The target is a MarR family winged helix-turn-helix transcriptional regulator from Eubacteriales, and the starting design is a 63-residue minibinder with three helices.

Target sequence: MREIDISSIFELNYIIENTFFSKLKDKFDFPDEIKDTHIKALIIINEGNKITMSQVSQKLNLVKGAFTPVANRLINFGFVEKMRCEEDKRVSYLSLTQAGSDFVTDLMGIITDDILNKINKLSDDEQEAYFAAIKFIVSTTKKIMD

Starting binder: EESEESRGNNLFFLLLDLFSDDGKPISSPQATYFFLVFLEKLAEGASPKEAFREMFKEIRKFN

Predicted starting complex, target first:
Amino acid sequence: MREIDISSIFELNYIIENTFFSKLKDKFDFPDEIKDTHIKALIIINEGNKITMSQVSQKLNLVKGAFTPVANRLINFGFVEKMRCEEDKRVSYLSLTQAGSDFVTDLMGIITDDILNKINKLSDDEQEAYFAAIKFIVSTTKKIMD
Amino acid sequence: EESEESRGNNLFFLLLDLFSDDGKPISSPQATYFFLVFLEKLAEGASPKEAFREMFKEIRKFN
Repeated sequence: MREIDISSIFELNYIIENTFFSKLKDKFDFPDEIKDTHIKALIIINEGNKITMSQVSQKLNLVKGAFTPVANRLINFGFVEKMRCEEDKRVSYLSLTQAGSDFVTDLMGIITDDILNKINKLSDDEQEAYFAAIKFIVSTTKKIMD
Repeated sequence: EESEESRGNNLFFLLLDLFSDDGKPISSPQATYFFLVFLEKLAEGASPKEAFREMFKEIRKFN
């Protein structure tokens, strides 16, 4: 191994961020009532599939009581519903409404479409080589991390 | 606004940071790696939700 120019690794990070990590808030119409914390909560609830108030608060790393106004905003907006456990009235579960689920699906789709549209500027042969290189980088990086 | 909060205006970073240890910002090299994992899953035919879910699993391995 003769000479390794590690500056190319830092350039890759910079290029990826400036190419793909665009300001998606400019491309997606967020209701004024929905802030970053609300979006985070929606994603956690979507992944948790009927998760408790306490569990969402813990995953958001919020102090006790700080999640309640976030949850109430999402409930009042129509994205989240709260159900009390009949066997233990101290426990409340959260789930997405259909509107909340659709919002998360649309958000993930918009992010993905923006990324794929940029890749689609490449020819078919270039895309094949691009994804082969990605697979190689992911597999070799996993070896380095272990 | 050029801080970690400016980074929060980028939805992809917001989702990445959500599943990191204690919600701490993921470094740029780590973000690139997790993004490449996401791209790999899309290339394999995953839906957007599936690709994000697989990326979140990868992030959680570092916790």

The binder's first helix lies against target Phe21, Leu24 and Ile43. Its second sets Phe35 and Leu36 against a hydrophobic surface that includes target Ile16, Phe20 and Ile134. Its third covers target Met108 and forms a salt bridge with target Glu47.

Every structure and binding outcome here is computed rather than measured. Each candidate is made from, and compared with, the reference: the best design so far, initially the starting one.

## Candidate 1

Problem: Is predicted binding preserved, improved or reduced after changing leucine 36 to glutamate and glutamate 40 to aspartate?

Solution: Greatly reduced. In the reference, binder Leu36 contacts target Ile134 and Ile137, and binder Glu40 contacts target Val138. The candidate cannot be placed reliably. A charge among isoleucines is the likely problem, though this pair cannot isolate it.

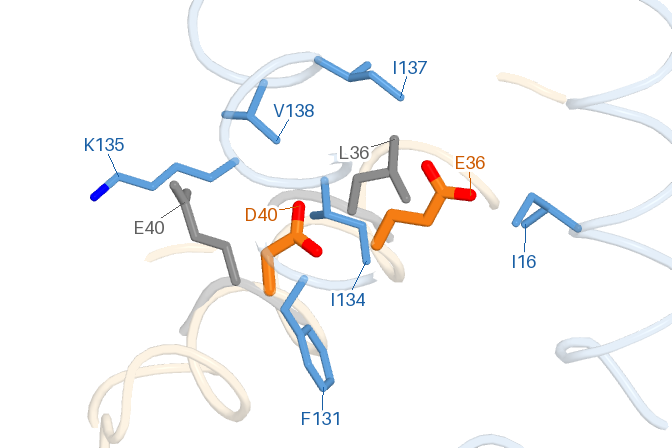
Leucine 36 to glutamate and glutamate 40 to aspartate, overlaid on the reference pose, with old side chains gray, new ones orange, and target residues including Ile134 and Val138 blue. The close-ups each come from a single predicted structure, whose polar contacts are dashed; the discussion ignores those that don't recur across predictions.

## Candidate 2

Problem: Does changing phenylalanine 12 to leucine and phenylalanine 52 to valine cost affinity?

Solution: Yes, predicted affinity is lost. Position 12 still meets target Phe21, while position 52 keeps target Met108 but loses Ile111. Smaller side chains may fill this surface less completely, and either could be responsible.

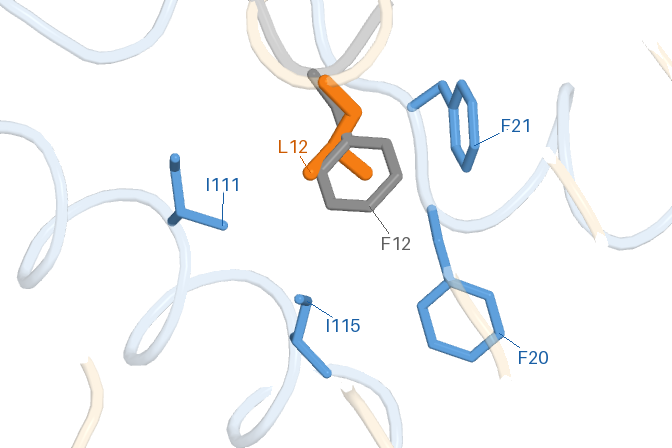
Phenylalanine 12 to leucine, near target Phe21, Ile111 and Ile115.

## Candidate 3

Problem: If the reference changes phenylalanine 35 to tryptophan, which way does binding move?

Solution: Sharply downward, by prediction. Both rings contact target Ile16, Phe20, Phe21 and Ile115, so these contacts do not explain the drop. The larger ring may fit awkwardly, and binder Leu39 does lose target Ile119.

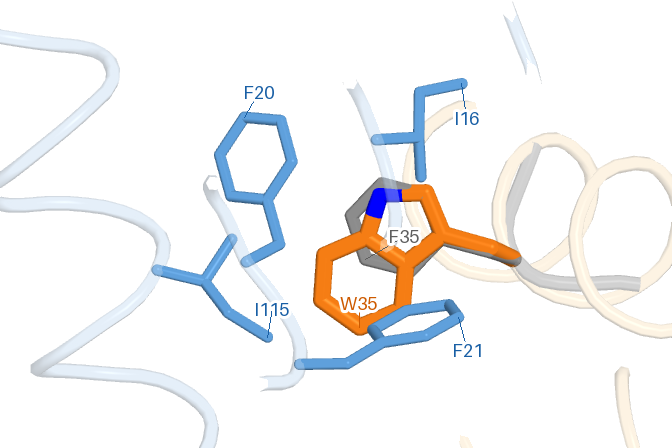
Phenylalanine 35 to tryptophan, among target Ile16, Phe20, Phe21 and Ile115.

## Candidate 4

Problem: Does changing leucine 11 to valine and threonine 32 to arginine leave affinity intact?

Solution: No, predicted affinity drops steeply, and no dependable pose emerges. In the reference, binder Leu11 nestles against target Leu24, Lys25, Phe30 and Leu107, while binder Thr32 hydrogen-bonds to target Asn13. Valine may be too short, or arginine too bulky and charged.

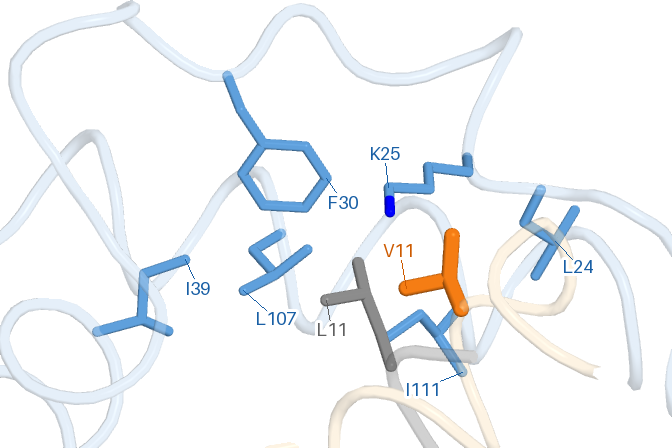
Leucine 11 to valine, near target Leu24, Phe30 and Leu107.

## Candidate 5

Problem: Is changing alanine 31 to phenylalanine and threonine 32 to isoleucine beneficial, detrimental or neutral?

Solution: Neutral in the prediction, so the reference stays. Binder Phe31 reaches target Glu17 and Phe21, while position 32 trades its hydrogen bond for packing against target Asn13 and Ile16. The gains and the loss may cancel.

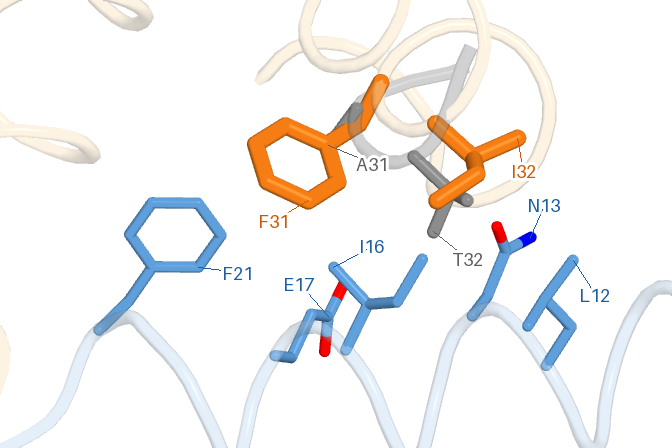
Alanine 31 to phenylalanine and threonine 32 to isoleucine, beside target Asn13, Ile16, Glu17 and Phe21.

## Candidate 6

Problem: Is changing glutamate 4 to phenylalanine and asparagine 10 to serine a gain, a loss or neutral for binding?

Solution: A predicted gain, and both substitutions enter the reference. Position 4 has no lasting target contact before or after. Binder Ser10 keeps the hydrogen bond to the backbone of target Phe21 but gives up packing there. Elsewhere, binder Phe12 gains target Ile111 and binder Phe56 gains target Met108, which suggests closer seating.

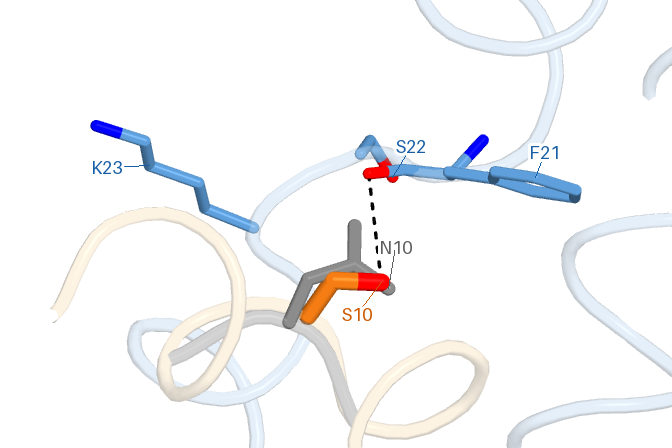
Asparagine 10 to serine, beside target Phe21, Ser22 and Lys23.

## Candidate 7

Problem: Is predicted binding preserved, improved or reduced after changing serine 10 to asparagine and arginine 53 to tyrosine?

Solution: Reduced. Asparagine restores packing against target Phe21, but uncharged tyrosine only grazes target Glu47, where arginine forms a salt bridge. The missing charge pair, the reversal at position 10, or both may account for it.

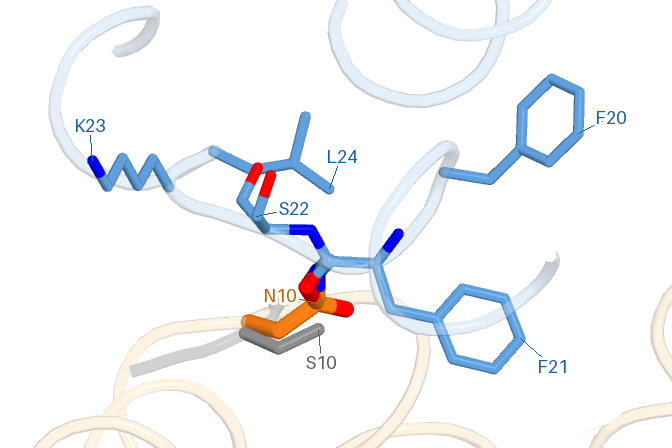
Serine 10 to asparagine, along target Phe20 to Leu24.

## Candidate 8

Problem: Does changing leucine 11 to phenylalanine and proline 29 to leucine cost affinity?

Solution: No, predicted affinity is preserved, and the reference stays. Binder Phe11 loses target Lys25 and Phe30 but gains target Leu107 and a backbone hydrogen bond with target Ser22. Position 29 loosens its contact with target Asn13. The exchange appears roughly even.

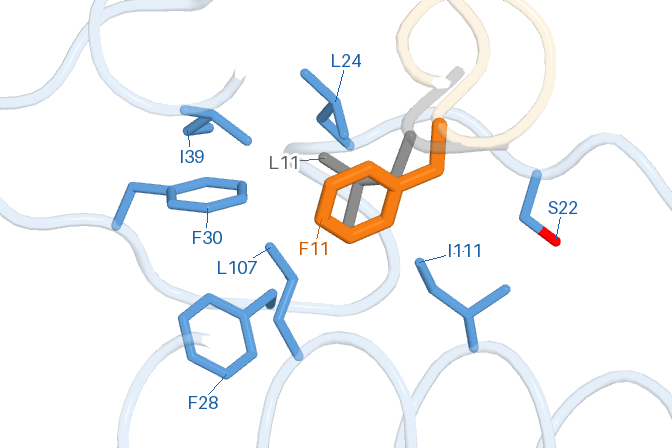
Leucine 11 to phenylalanine, near target Ser22, Leu24, Leu107 and Ile111.

## Candidate 9

Problem: If the reference changes leucine 11 to isoleucine and phenylalanine 19 to leucine, which way does binding move?

Solution: Downward, by prediction. Binder Ile11 loses target Lys25 and Phe30, and position 19 no longer holds target Ile43 and Glu47. A new salt bridge from binder Asp21 to target Lys59 apparently cannot repay the lost packing.

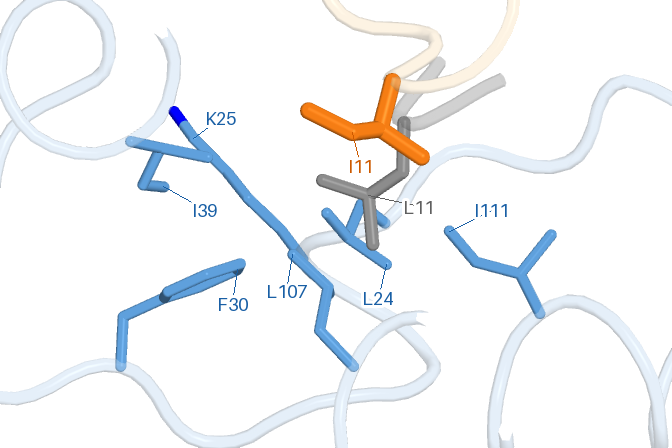
Leucine 11 to isoleucine, near target Leu24, Lys25 and Phe30.

## Candidate 10

Problem: Does changing phenylalanine 12 to methionine leave affinity intact?

Solution: Predicted affinity actually increases, and Met12 joins the reference. It keeps target Phe21 but loses target Ile111 and Ile115, so the contacts do not explain the gain. A flexible chain may simply fit here with less strain than a ring.

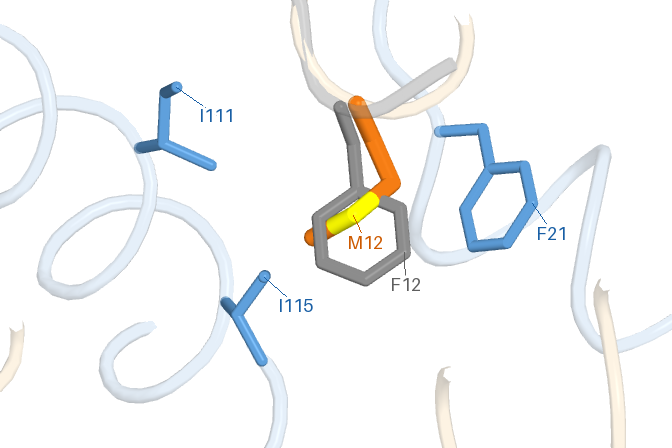
Phenylalanine 12 to methionine, near target Phe21, Ile111 and Ile115.

## Candidate 11

Problem: Is changing methionine 12 to arginine and tyrosine 33 to leucine beneficial, detrimental or neutral?

Solution: Strongly detrimental in the prediction. Position 12 keeps target Phe21, and position 33 keeps target Val138, Thr141 and Met145. However, binder Leu11 loses target Leu24 and Leu107. Arginine's charge may unsettle this hydrophobic region, although removing the tyrosine ring could also matter.

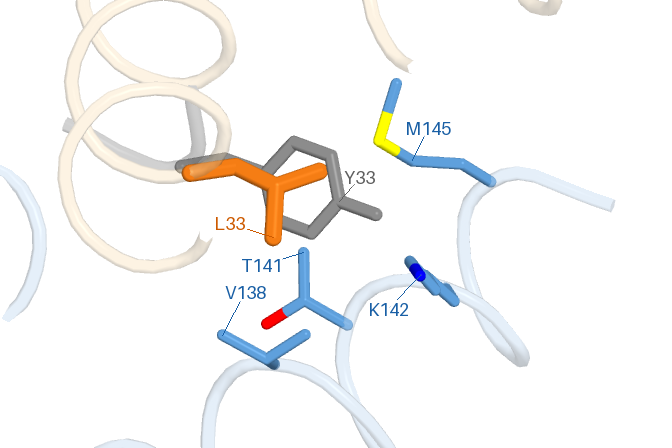
Tyrosine 33 to leucine, beside target Val138, Thr141 and Met145.

## Candidate 12

Problem: Is changing phenylalanine 13 to threonine and phenylalanine 35 to tyrosine a gain, a loss or neutral for binding?

Solution: A large predicted loss. Position 13 swaps packing against target Glu17 and Phe21 for a hydrogen bond to that glutamate, while binder Ser28 loses its own. Binder Tyr35 also meets target Glu17 and leaves target Phe20 and Ile115, perhaps because its hydroxyl resists burial. Neither substitution is tested alone.

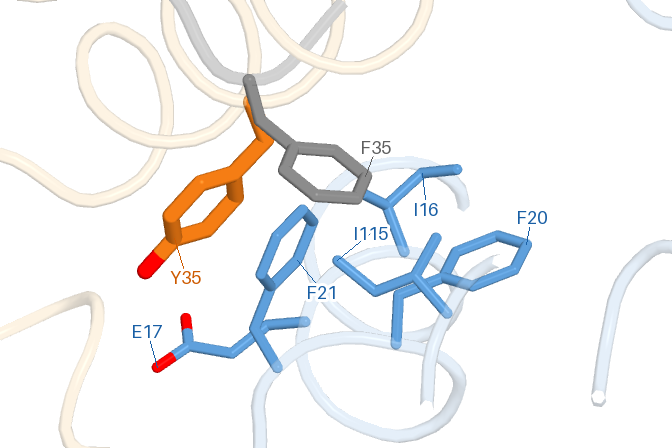
Phenylalanine 35 to tyrosine, among target Ile16, Glu17, Phe20 and Phe21.

## Candidate 13

Problem: Is predicted binding preserved, improved or reduced after changing only leucine 36 to glutamate?

Solution: Greatly reduced, again without a trustworthy pose. This substitution is therefore damaging even with position 40 untouched. Leucine's partners, target Ile134 and Ile137, offer a carboxylate no compensation for shedding water, which probably explains the result.

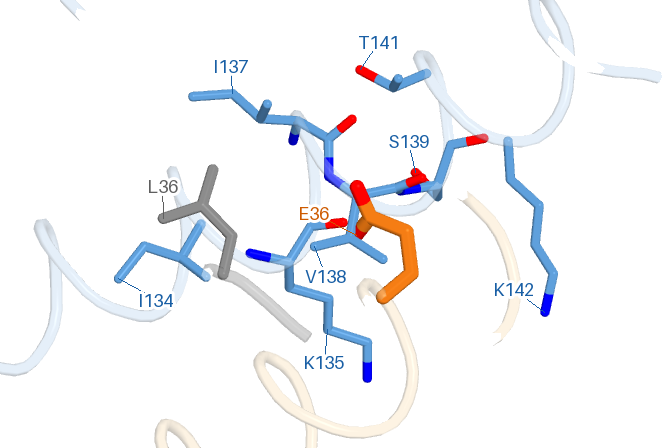
Leucine 36 to glutamate, overlaid on the reference pose near target Ile134, Ile137 and Val138.

## Candidate 14

Problem: Does changing phenylalanine 56 to leucine cost affinity?

Solution: Yes, much predicted affinity is lost. The ring spans target Ile43, Glu47 and Met108, whereas leucine reaches only the glutamate. Binder Phe52 also loses target Ile111. This position seems to need reach as well as hydrophobicity.

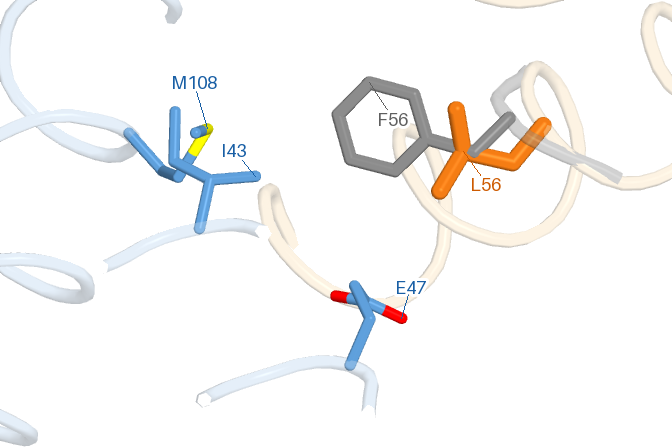
Phenylalanine 56 to leucine, near target Ile43, Glu47 and Met108.

## Candidate 15

Problem: If the reference changes serine 28 to alanine and leucine 36 to isoleucine, which way does binding move?

Solution: Downward, by prediction. Alanine lacks the hydroxyl that hydrogen-bonds to target Glu17, while isoleucine retains target Ile134 and Ile137. The missing bond is a plausible cause, but isoleucine's different branching may contribute.

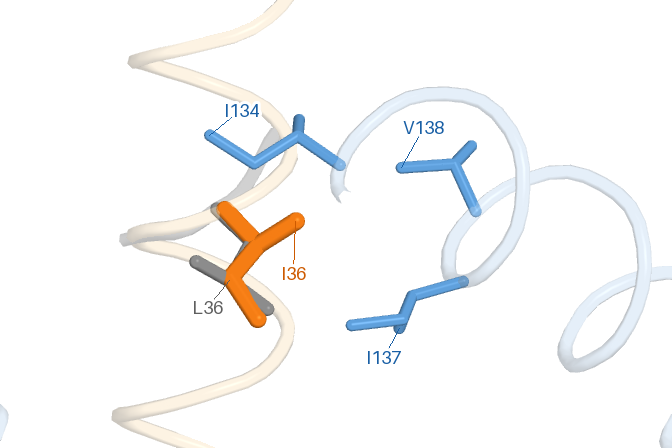
Leucine 36 to isoleucine, beside target Ile134, Ile137 and Val138.

## Candidate 16

Problem: Does changing leucine 11 to isoleucine and phenylalanine 35 to valine leave affinity intact?

Solution: No, predicted affinity drops sharply. Binder Ile11 loses target Lys25, Phe30 and Leu107, and binder Val35 retains only target Phe21. Valine probably leaves the ring's pocket underfilled, though the two effects are not separated.

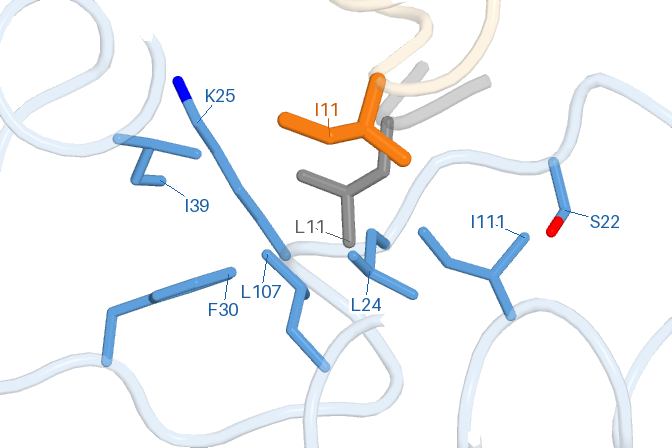
Leucine 11 to isoleucine, near target Leu24, Phe30 and Leu107.

## Candidate 17

Problem: Is changing leucine 11 to isoleucine and proline 48 to glutamate beneficial, detrimental or neutral?

Solution: Detrimental in the prediction. Binder Ile11 again keeps only target Leu24 and Ile111. Binder Glu48 gains a hydrogen bond to the backbone of target Gly109, but loses target Met108 and approaches target Asp113. Thinner packing and repulsion between like charges may both contribute.

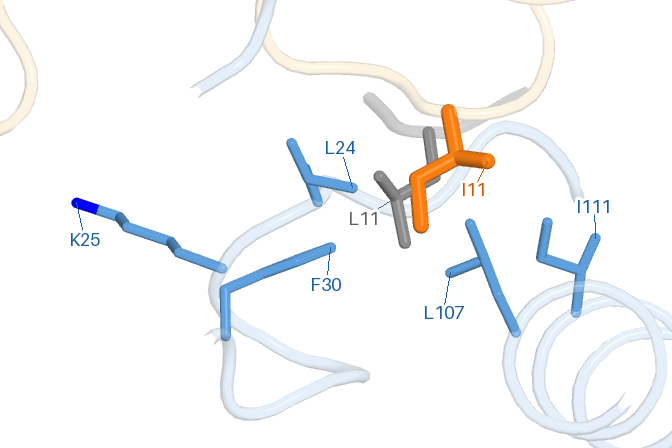
Leucine 11 to isoleucine, with target Leu24, Phe30 and Ile111.

## Candidate 18

Problem: Is changing leucine 11 to proline and leucine 18 to valine a gain, a loss or neutral for binding?

Solution: A predicted gain, and both substitutions enter the reference. Binder Pro11 keeps target Leu24, Phe30, Leu107 and Ile111, exchanging target Lys25 for Lys23. Binder Val18 retains target Lys40, Ile43 and Ile44. Proline often suits the start of a helix and may steady neighbouring Ser10, which regains its hydrogen bond to target Phe21's backbone. Still, neither substitution can take sole credit.

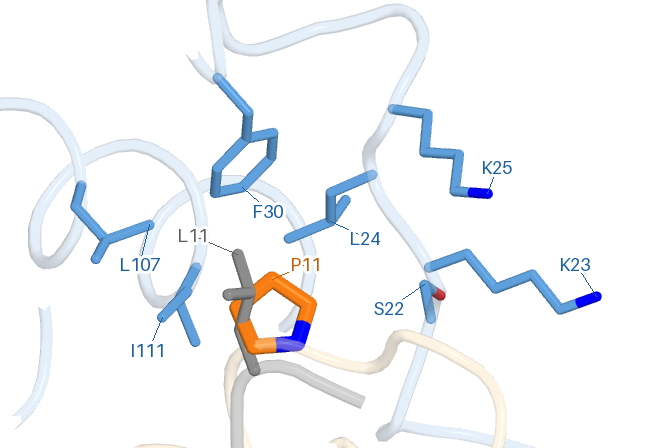
Leucine 11 to proline, among target Lys23, Leu24, Phe30, Leu107 and Ile111.

## Candidate 19

Problem: Is predicted binding preserved, improved or reduced after changing phenylalanine 35 to glutamate?

Solution: Greatly reduced. Glutamate loses target Ile16, Phe20 and Ile115 and lies close to target Glu17. It probably pays twice, by vacating a hydrophobic pocket and by facing another negative charge.

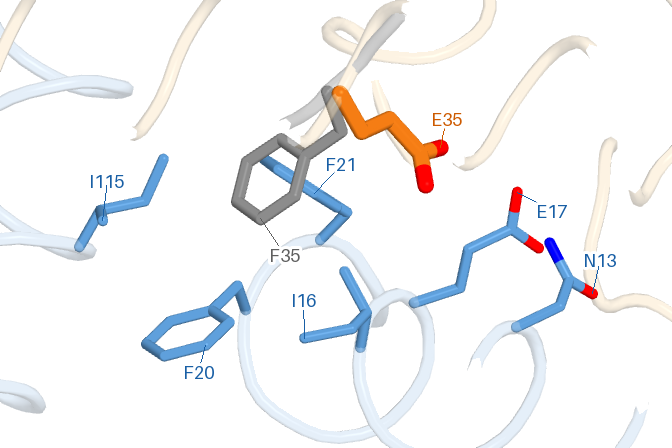
Phenylalanine 35 to glutamate, among target Ile16, Glu17, Phe20 and Phe21.

## What this target wants

The best design overall is candidate 18, with a confidently modelled interface and far better predicted binding than the start. It carries Phe4, Ser10, Pro11, Met12 and Val18.

Final binder: EESFESRGNSPMFLLLDVFSDDGKPISSPQATYFFLVFLEKLAEGASPKEAFREMFKEIRKFN

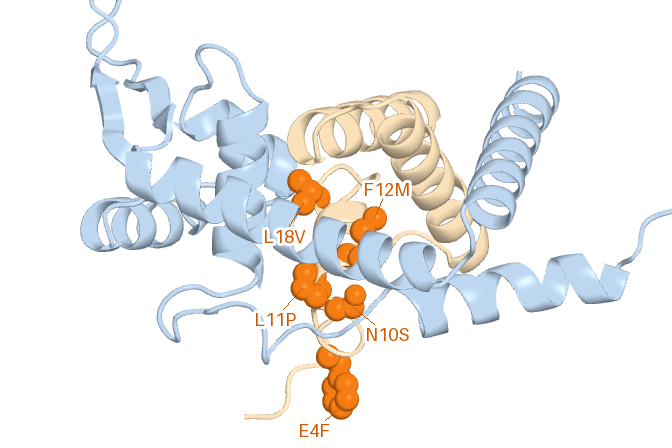
The whole final complex, with the target pale blue, the binder pale orange, and side chains that differ from the start as orange spheres.

The predictions favor a hydrophobic interface with closely matched shapes. Single substitutions point to three binder anchors: Phe35 among target Ile16, Phe20, Phe21 and Ile115; Leu36 against target Ile134 and Ile137; and Phe56 between target Ile43 and Met108.

Near the target loop around Phe21, they favor methionine over phenylalanine at binder position 12. Serine at 10 and proline at 11 also appear suitable, though each arrives with another substitution. Paired substitutions likewise suggest keeping aromatic rings at binder positions 13, 19, 33 and 52, the hydrogen bond from binder Ser28 to target Glu17, and the salt bridge from binder Arg53 to target Glu47.

The predictions disfavor negative charge at positions 35 and 36, a larger ring at 35 and a shorter side chain at 56. More tentatively, they disfavor tyrosine or valine at 35, valine or isoleucine at 11, arginine at 12 and glutamate at 48. Extra contacts alone do not assure a predicted gain, so choose each side chain for how its shape and charge suit the site.